# Nanobody design against a Bacteroidota PIN domain nuclease

The target was a PIN domain nuclease from Bacteroidota, possibly one domain of a larger protein. Its binding site was mostly helical, with hydrophobic side chains set among charged and polar ones.

Target sequence: MGSKILIDTNVAIGYIGNCLSIQSMSKMDNLLDAQYHLSVINKIELLGYPNLEKVEEIKFNLFVNHSIMHQIDNKTIEKTIDIRKKHRIKLPDAILAATCLVNGLDILTLNTKDFKNIKGLKVIQPDSI

Starting nanobody: QVQLVESGGGLVQAGGSLRLSCAASGFTGKIYAMGWYRQAPGKEREFVAAIDWRSDTTYYADSVKGRFTISRDNAKNTVYLQMNSLKPEDTAVYYCAVIPLPPRSPSNNRIYWGQGTQVTVSS

Computed backbone of the complex, before any changes:
């Protein structure tokens, strides 16, 4: 059984670095034991992060390679445009929101305010899983 | 029950080679990677090599890159470590590991470990 949750980059970094709360880390362990989703935006942010130690780079690669990866297809592009017309939102976040809406996913993020009031998008914090 | 069976350790002269293998049985969960760690007397256990269980992507510690080769046989749930050009500093107990979740800090350890196999490299 797969989860319908897309993992925002900051949550992924916090999990891999063991920097989330003890409760959140435990909930993330259980969530990730199933299936988890990423956008190519998350891949770029994780693997393009500067000055990674080699061990951290390996951890990020494994995390990315075992996700269900979502490309930015035409449906996602059109939805991103619609979201940006209606909301003051940064382009990477608009793409993540659009990816979730097009694919029926909830977004797991520490930055809930960035996704507030986007119709149809469920926003989850790690402590709330 | 999950079991990891390591083999192939032993005593070898510097410059020699050994091939380690590790078969996983009783494992029904998701596997992210299999790999090898080692621990020399008085030192912390350290990463040696890992292989992604879904792709051909391999990872090596800098100290072994170019000398060690990791490979896998998914049909047998087995990982191999070919160790060439061995040095006395490679002397350690080598542990097979199965990584069922994305790897992270050891403080929440979801890694399954074997019992270890001794590798001794004499000068």
């Amino acid at each position: 059984m797969g989860s319908k949750i897309l993992i925002d980059t900051n949550v992924a970094i916090g999990y891999i670095g063991n920097c989330l709360s003890i409760q959140s880390m435990s909930k993330m362990d259980n969530l990730l034991d199933a299936q988890y989703h990423l956008s190519v935006i998350n891949k770029i942010e994780l693997l393009g992060y500067p000055n990674l130690e080699k061990v951290e780079e390996i951890k990020f690669n494994l995390f990315v390679n075992h996700s269900i990866m979502h490309q930015i297809d035409n449906k996602t592009i059109e939805k991103t445009i619609d979201i940006r017309k209606k909301h003051r939102i940064k382009l990477p976040d608009a793409i993540l929101a659009a990816t979730c809406l097009v694919n029926g996913l909830d977004i797991l993020t520490l930055n809930t305010k960035d996704f507030k009031n986007i119709k149809g998008l469920k926003v989850i914090q790690p402590d709330s899983i | 029950q999950v079991q990891l069976v390591e083999s192939g350790g032993g005593l070898v002269q510097a410059g020699g080679s050994l091939r380690l293998s590790c078969a996983a049985s009783g494992f029904t969960g998701k596997i992210y990677a299999m790999g090898w760690y080692r621990q020399a007397p008085g030192k912390e256990r350290e990463f040696v090599a890992a292989i992604d269980w879904r792709s051909d992507t391999t990872y090596y510690a800098d100290s072994v890159k170019g000398r060690f080769t990791i490979s896998r046989d998914n049909a047998k749930n087995t990982v191999y470590l070919q160790m060439n050009s061995l040095k006395p500093e490679d002397t350690a107990v080598y542990y097979c590991a199965v990584i069922p979740l994305p790897p992270r800090s050891p403080s929440n350890n979801r890694i399954y470990w074997g019992q270890g196999t001794q590798v001794t490299v004499s000068s």

Each chain is numbered sequentially, without an antibody numbering scheme. All structures, gains, losses and neutral results here were computed rather than measured. Each step modified the incumbent, the best design up to that point.

## CDR3 and the surface around target Leu62

Step 1, L101Y, was predicted to destabilize the complex. In CDR3, Leu101 had rested against target Asp29, Leu32 and Asp33. The variant could not be placed reliably, so a poor fit for the larger, more polar ring was only an inference.

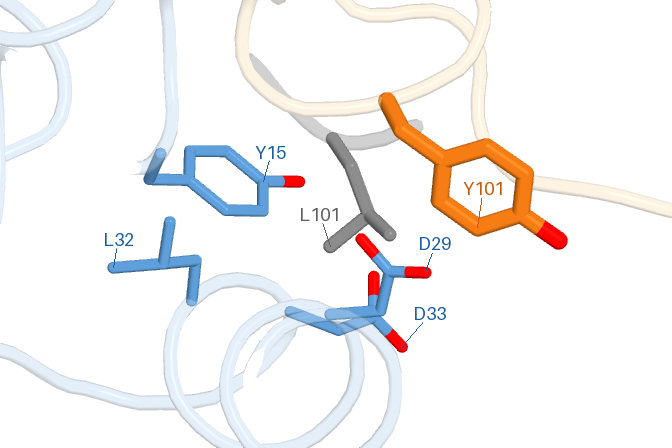
L101Y beside target Tyr15, Asp29, Leu32 and Asp33, with the old side chain gray, the new one orange and target residues blue. Here and below, any dashes link polar atoms that lie close in one sampled model; a bond that most other predictions lack is treated as absent in the text.

Step 2, P103I, decreased predicted affinity. Pro103 of CDR3 had lain against target Lys59 and Leu62, and the variant had no dependable pose. Isoleucine kept the hydrophobic character but may have removed a useful backbone restraint.

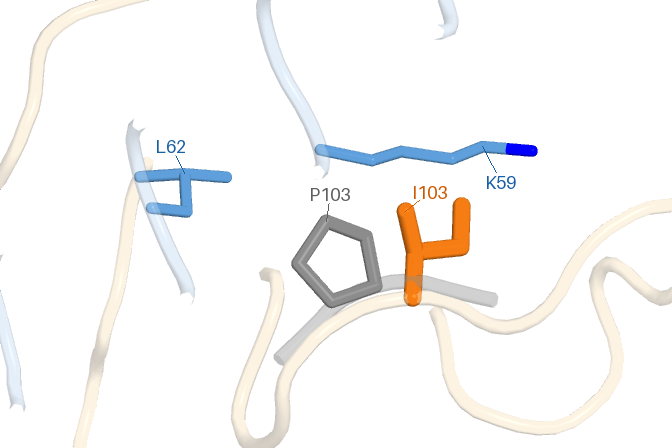
P103I with target Lys59 and Leu62.

Step 3, A33F, was predicted to be severely damaging. The methyl group of CDR1 Ala33 already reached target Leu62, suggesting little room for a phenyl ring. No trustworthy pose emerged to confirm such crowding.

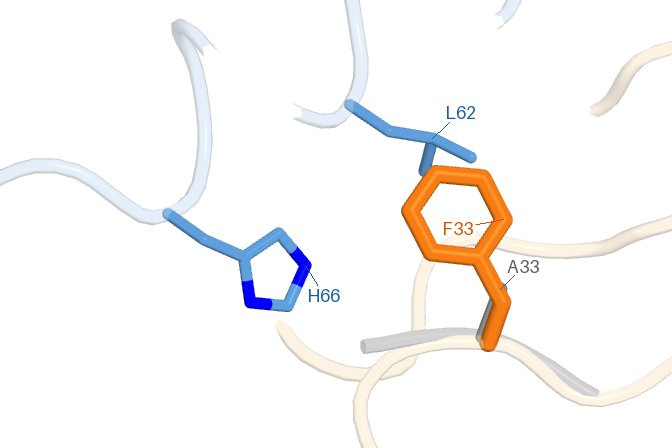
A33F laid onto the earlier pose, near target Leu62 and His66.

Step 4, K30S+Y59S+R110M, was predicted to destabilize the complex greatly. Framework Tyr59 had covered target Ile58, Asn61 and Leu62, whereas CDR1 Lys30 and CDR3 Arg110 only grazed the area around target Asp33. Lost aromatic packing was a plausible cause, but the substitutions were not separated and the new binding mode was uncertain.

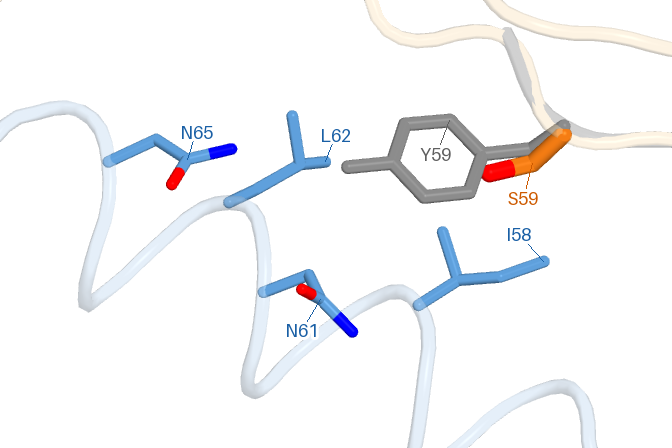
Y59S laid onto the earlier pose, with target Ile58, Asn61, Leu62 and Asn65.

In step 5, Y32M+D52S+R104P was predicted to bind more weakly. CDR1 Tyr32 had hydrogen-bonded to target Tyr36, and CDR2 Asp52 to target Asn65 and His66. CDR3 Arg104 had formed a salt bridge with target Asp29, bonded to Asn18 and lain across Tyr15, Ile16 and Met25. Removing these polar groups could explain the decline, although the variant's contacts remained unresolved.

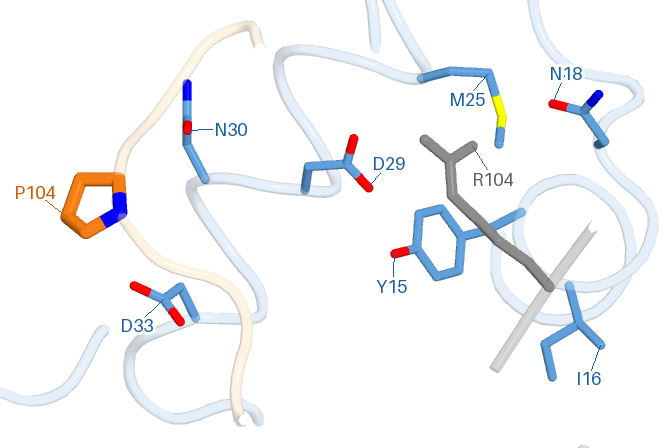
R104P laid onto the earlier pose, with target residues including Tyr15, Asn18, Met25 and Asp29.

## CDR3 positioning and the CDR1 edge

Step 6, P100Q, was predicted to stabilize the complex and became the incumbent. In CDR3, Pro100 had brushed target Asp33, and Gln100 only brushed target Lys59, but the pose shifted. Binder Lys30 gained packing and a backbone hydrogen bond with target Asp33, while binder Leu101 left target Asp29 and Asp33. The benefit probably came from loop rearrangement more than from the glutamine's own contacts.

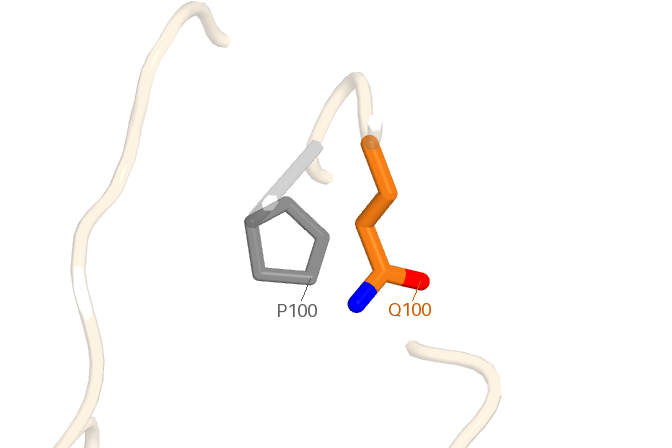
P100Q, with the old binder laid onto the new pose and no target residue close enough to draw.

Step 7, N109D, was predicted to be tolerated, with no clear change, and was not kept. Neither side chain at this CDR3 position engaged the target steadily, which probably left the added charge with little effect.

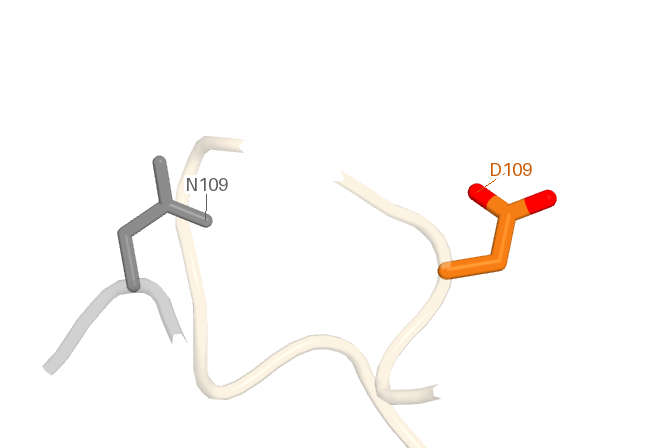
N109D, with the old binder laid onto the new pose and no target residue within drawing range.

Step 8, Y32N, was predicted to be damaging. Binder Tyr32 had packed against target Leu62 and His66, with a backbone hydrogen bond to the latter, whereas the smaller asparagine hardly reached either. Hydrogen bonds from binder Lys30, Arg54 and Tyr60 also disappeared, suggesting that the ring helped to seat this pose.

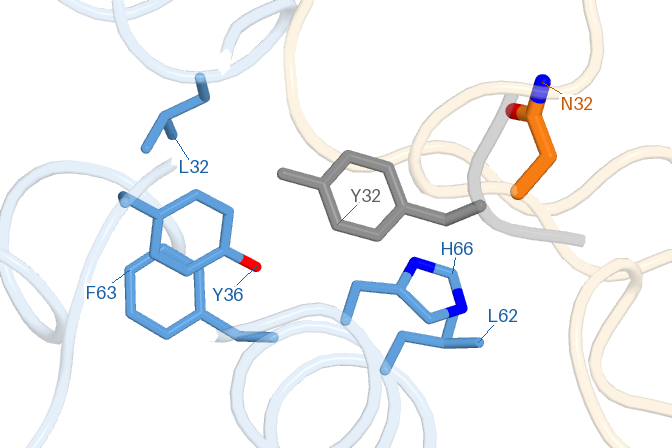
Y32N among target Leu32, Tyr36, Leu62, Phe63 and His66.

## CDR3 at target Tyr15, Asp29 and Lys59

Step 9, K30R+P102L+P103S, increased predicted affinity, and all three substitutions were carried forward. Binder Pro102 had contacted target Tyr15, Asn18 and Met25, while its leucine replacement lay against target Asp29 and Leu32. Binder Pro103 had by then only skimmed target Asn18, but serine there made backbone hydrogen bonds to target Tyr15 and Asp29 and a side-chain bond to Asp29. Binder Arg30 lost the lysine's hold on target Asp33 and His66. Replacing proline frees a backbone amide, which may have suited this polar patch, though no substitution was isolated.

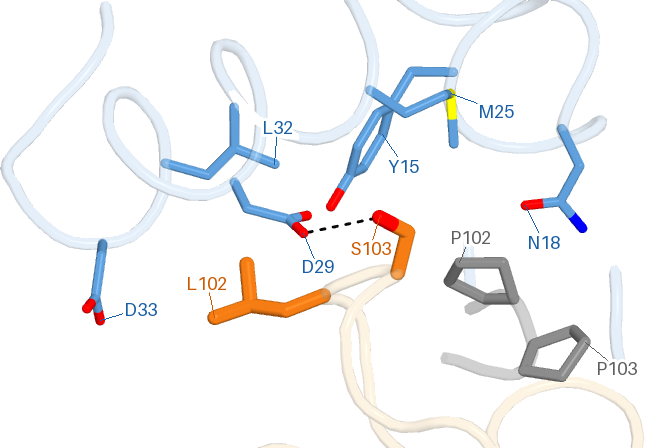
P102L+P103S near target Tyr15, Asn18, Met25, Asp29 and Leu32, with the old binder laid onto the new pose.

Step 10, L101V+S103R+R110M, was predicted to destabilize the complex. Binder residue 101 moved from target Leu32 and Phe63 to Lys59 and Leu62. Binder Arg103 formed a salt bridge with target Asp29 but lost the backbone bond to it. Binder Met110 still touched target Lys59, without arginine's hydrogen bonds to target Asn18 and the Tyr15 backbone. Better charge pairing apparently did not offset these losses.

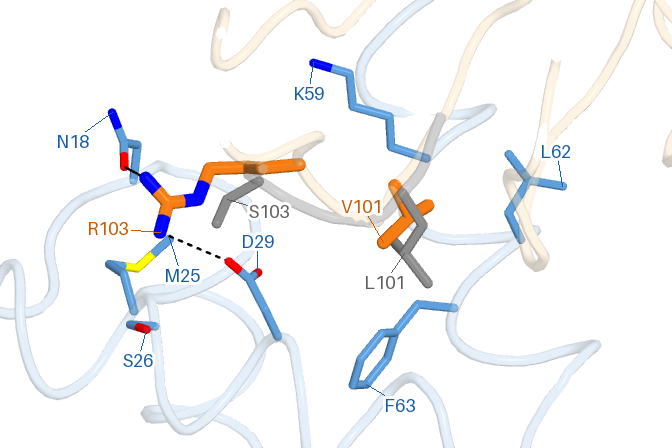
L101V+S103R with target residues including Met25, Asp29, Lys59, Leu62 and Phe63.

In step 11, L101S+L102M+R110K was predicted to bind more weakly. In a shifted pose, binder Met102 reached target Leu32, Leu62 and Phe63, but binder Ser101 made only glancing contact and Lys110 nothing steady. Binder Ser103 also lost its backbone bonds. Keeping a positive charge at position 110 seemed insufficient to preserve the network in this combination.

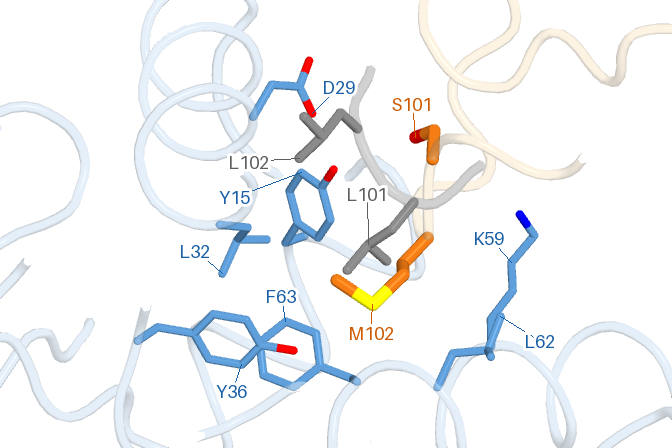
L101S+L102M near target Tyr15, Leu32, Lys59, Leu62 and Phe63, with the old binder laid onto the new pose.

Step 12 repeated N109D, which was now predicted to be damaging. In this incumbent, binder Asn109 bonded to target Lys59 through both side chain and backbone. Aspartate kept only the backbone bond and formed no salt bridge, while binder Leu101 and Leu102 left target Leu32. The contrast with step 7 probably arose because the position had entered the interface.

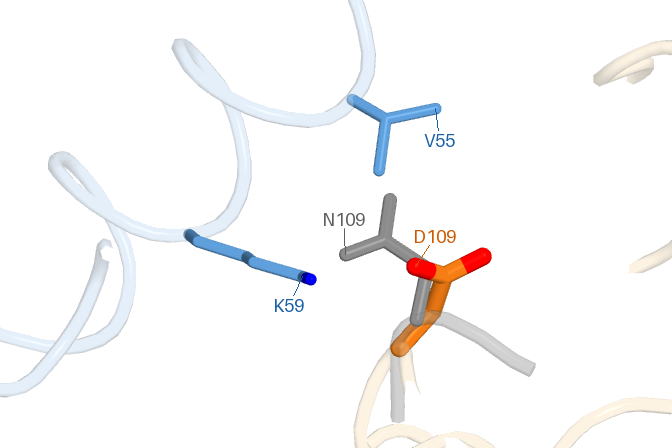
N109D beside target Val55 and Lys59.

Step 13, Y32S+Y59F+S103V, left predicted affinity about unchanged and was not adopted. Binder Phe59 preserved packing against target Ile58 and Asn61, suggesting that the ring mattered more than the hydroxyl. Binder Ser32 loosened contact with target Leu62 and His66, and binder Val103 lost serine's hydrogen bonds. New packing elsewhere, including binder Ile99 against target Leu62, may have compensated.

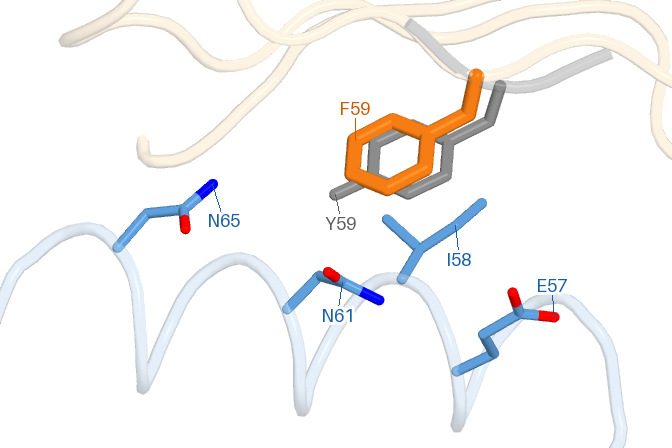
Y59F with target Glu57, Ile58, Asn61 and Asn65.

## CDR1 and the base of CDR3

Step 14, G29S, was predicted to be advantageous and gave the new incumbent. Neither residue at this CDR1 position held a steady target contact. Binder Tyr32 withdrew from target Leu62 and His66, while binder Ile31, Tyr59 and Leu101 gained packing against target His66, Glu57 and Leu62, respectively. Serine may have restricted the loop's flexibility, but no direct contact explained the gain.

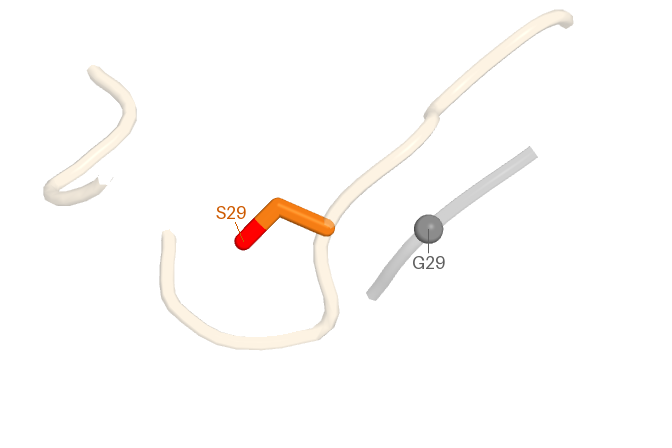
G29S, with no target residue near enough to draw.

Step 15, T28I+Y32N+N109D, decreased predicted affinity. Binder positions 28, in CDR1, and 109 lacked steady contacts before and after, and binder Asn32 met target Leu62 more fully than tyrosine had. The cost may have been indirect, since binder Asp52 lost its hydrogen bond to target Asn65 and binder Tyr59 left target Glu57.

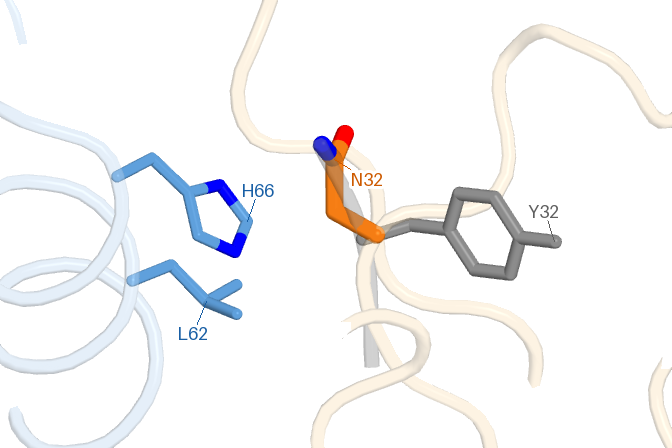
Y32N beside target Leu62 and His66.

Step 16, I111V, was predicted to be neutral, and the incumbent stood. Shortening this CDR3 side chain reduced its packing against target Val55 to a light touch, suggesting that the contact contributed little.

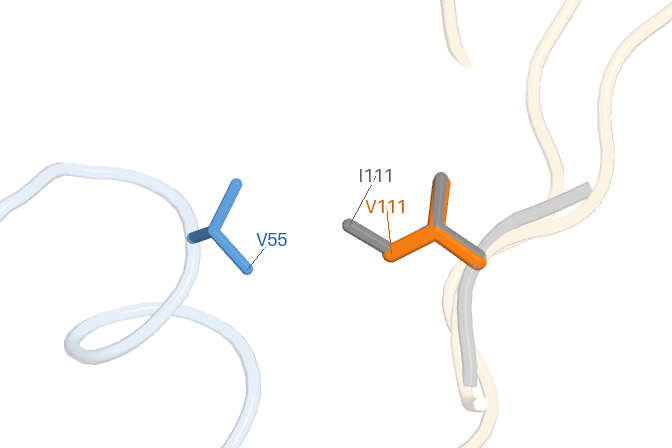
I111V beside target Val55.

Step 17, Y32N+N109D+I111V, was predicted to destabilize the complex. Binder Asn32 packed against target Leu62 and His66, and binder Asp109 gained a backbone bond to target Lys59. However, binder Val111 scarcely reached target Val55, and binder Ile31, Tyr59 and Ser105 lost packing against target His66, Glu57 and Met25, respectively. These scattered losses may have outweighed the gains.

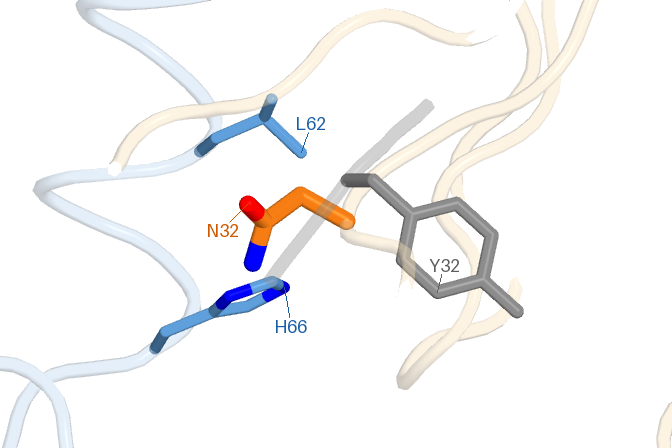
Y32N with target Leu62 and His66.

## The assembled interface

The best design came from step 14 and carried G29S+K30R+P100Q+P102L+P103S. It was predicted to bind far more tightly than the starting nanobody, with a confidently modelled interface.

Final nanobody: QVQLVESGGGLVQAGGSLRLSCAASGFTSRIYAMGWYRQAPGKEREFVAAIDWRSDTTYYADSVKGRFTISRDNAKNTVYLQMNSLKPEDTAVYYCAVIQLLSRSPSNNRIYWGQGTQVTVSS

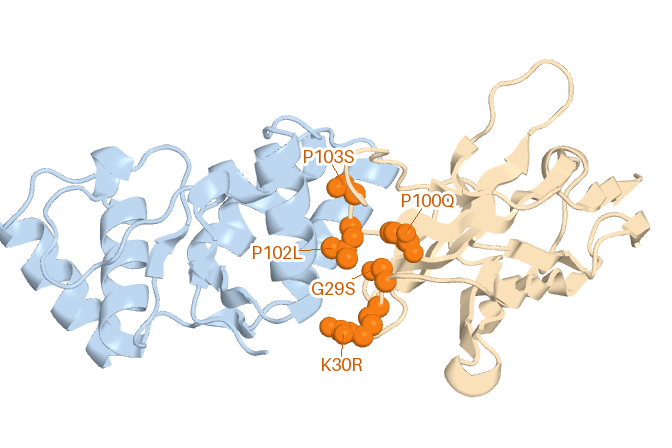
The final complex, with the target pale blue, the binder pale orange and side chains that differ from the start as orange spheres.

The predictions favored hydrophobic cover for the target's helices. Binder Leu101 lay against target Tyr15, Ile16, Leu62 and Phe63, and every variant replacing it fared worse. Binder Leu102 covered target Leu32, binder Ile31 met target Leu62 and His66, and an aromatic ring at binder position 59 covered target Ile58 and Asn61.

Around this packing, the favored design placed hydrogen bonds from binder Asp52 to target Asn65, and from binder Arg110 to target Asn18 and the backbone of Tyr15 and Ile16. The backbone of binder residues 103 to 105 engaged target Asp29. Serine suited position 103, although valine was tolerated in one combination, while binder Ser29 and Gln100 appeared to help through loop shape.

The predictions argued against a bulky ring at binder position 33, asparagine at 32, and aspartate at 109 when that residue met target Lys59. They favored preserving the CDR3 hydrogen bonds and packing over adding a charge merely because an opposite one lay nearby.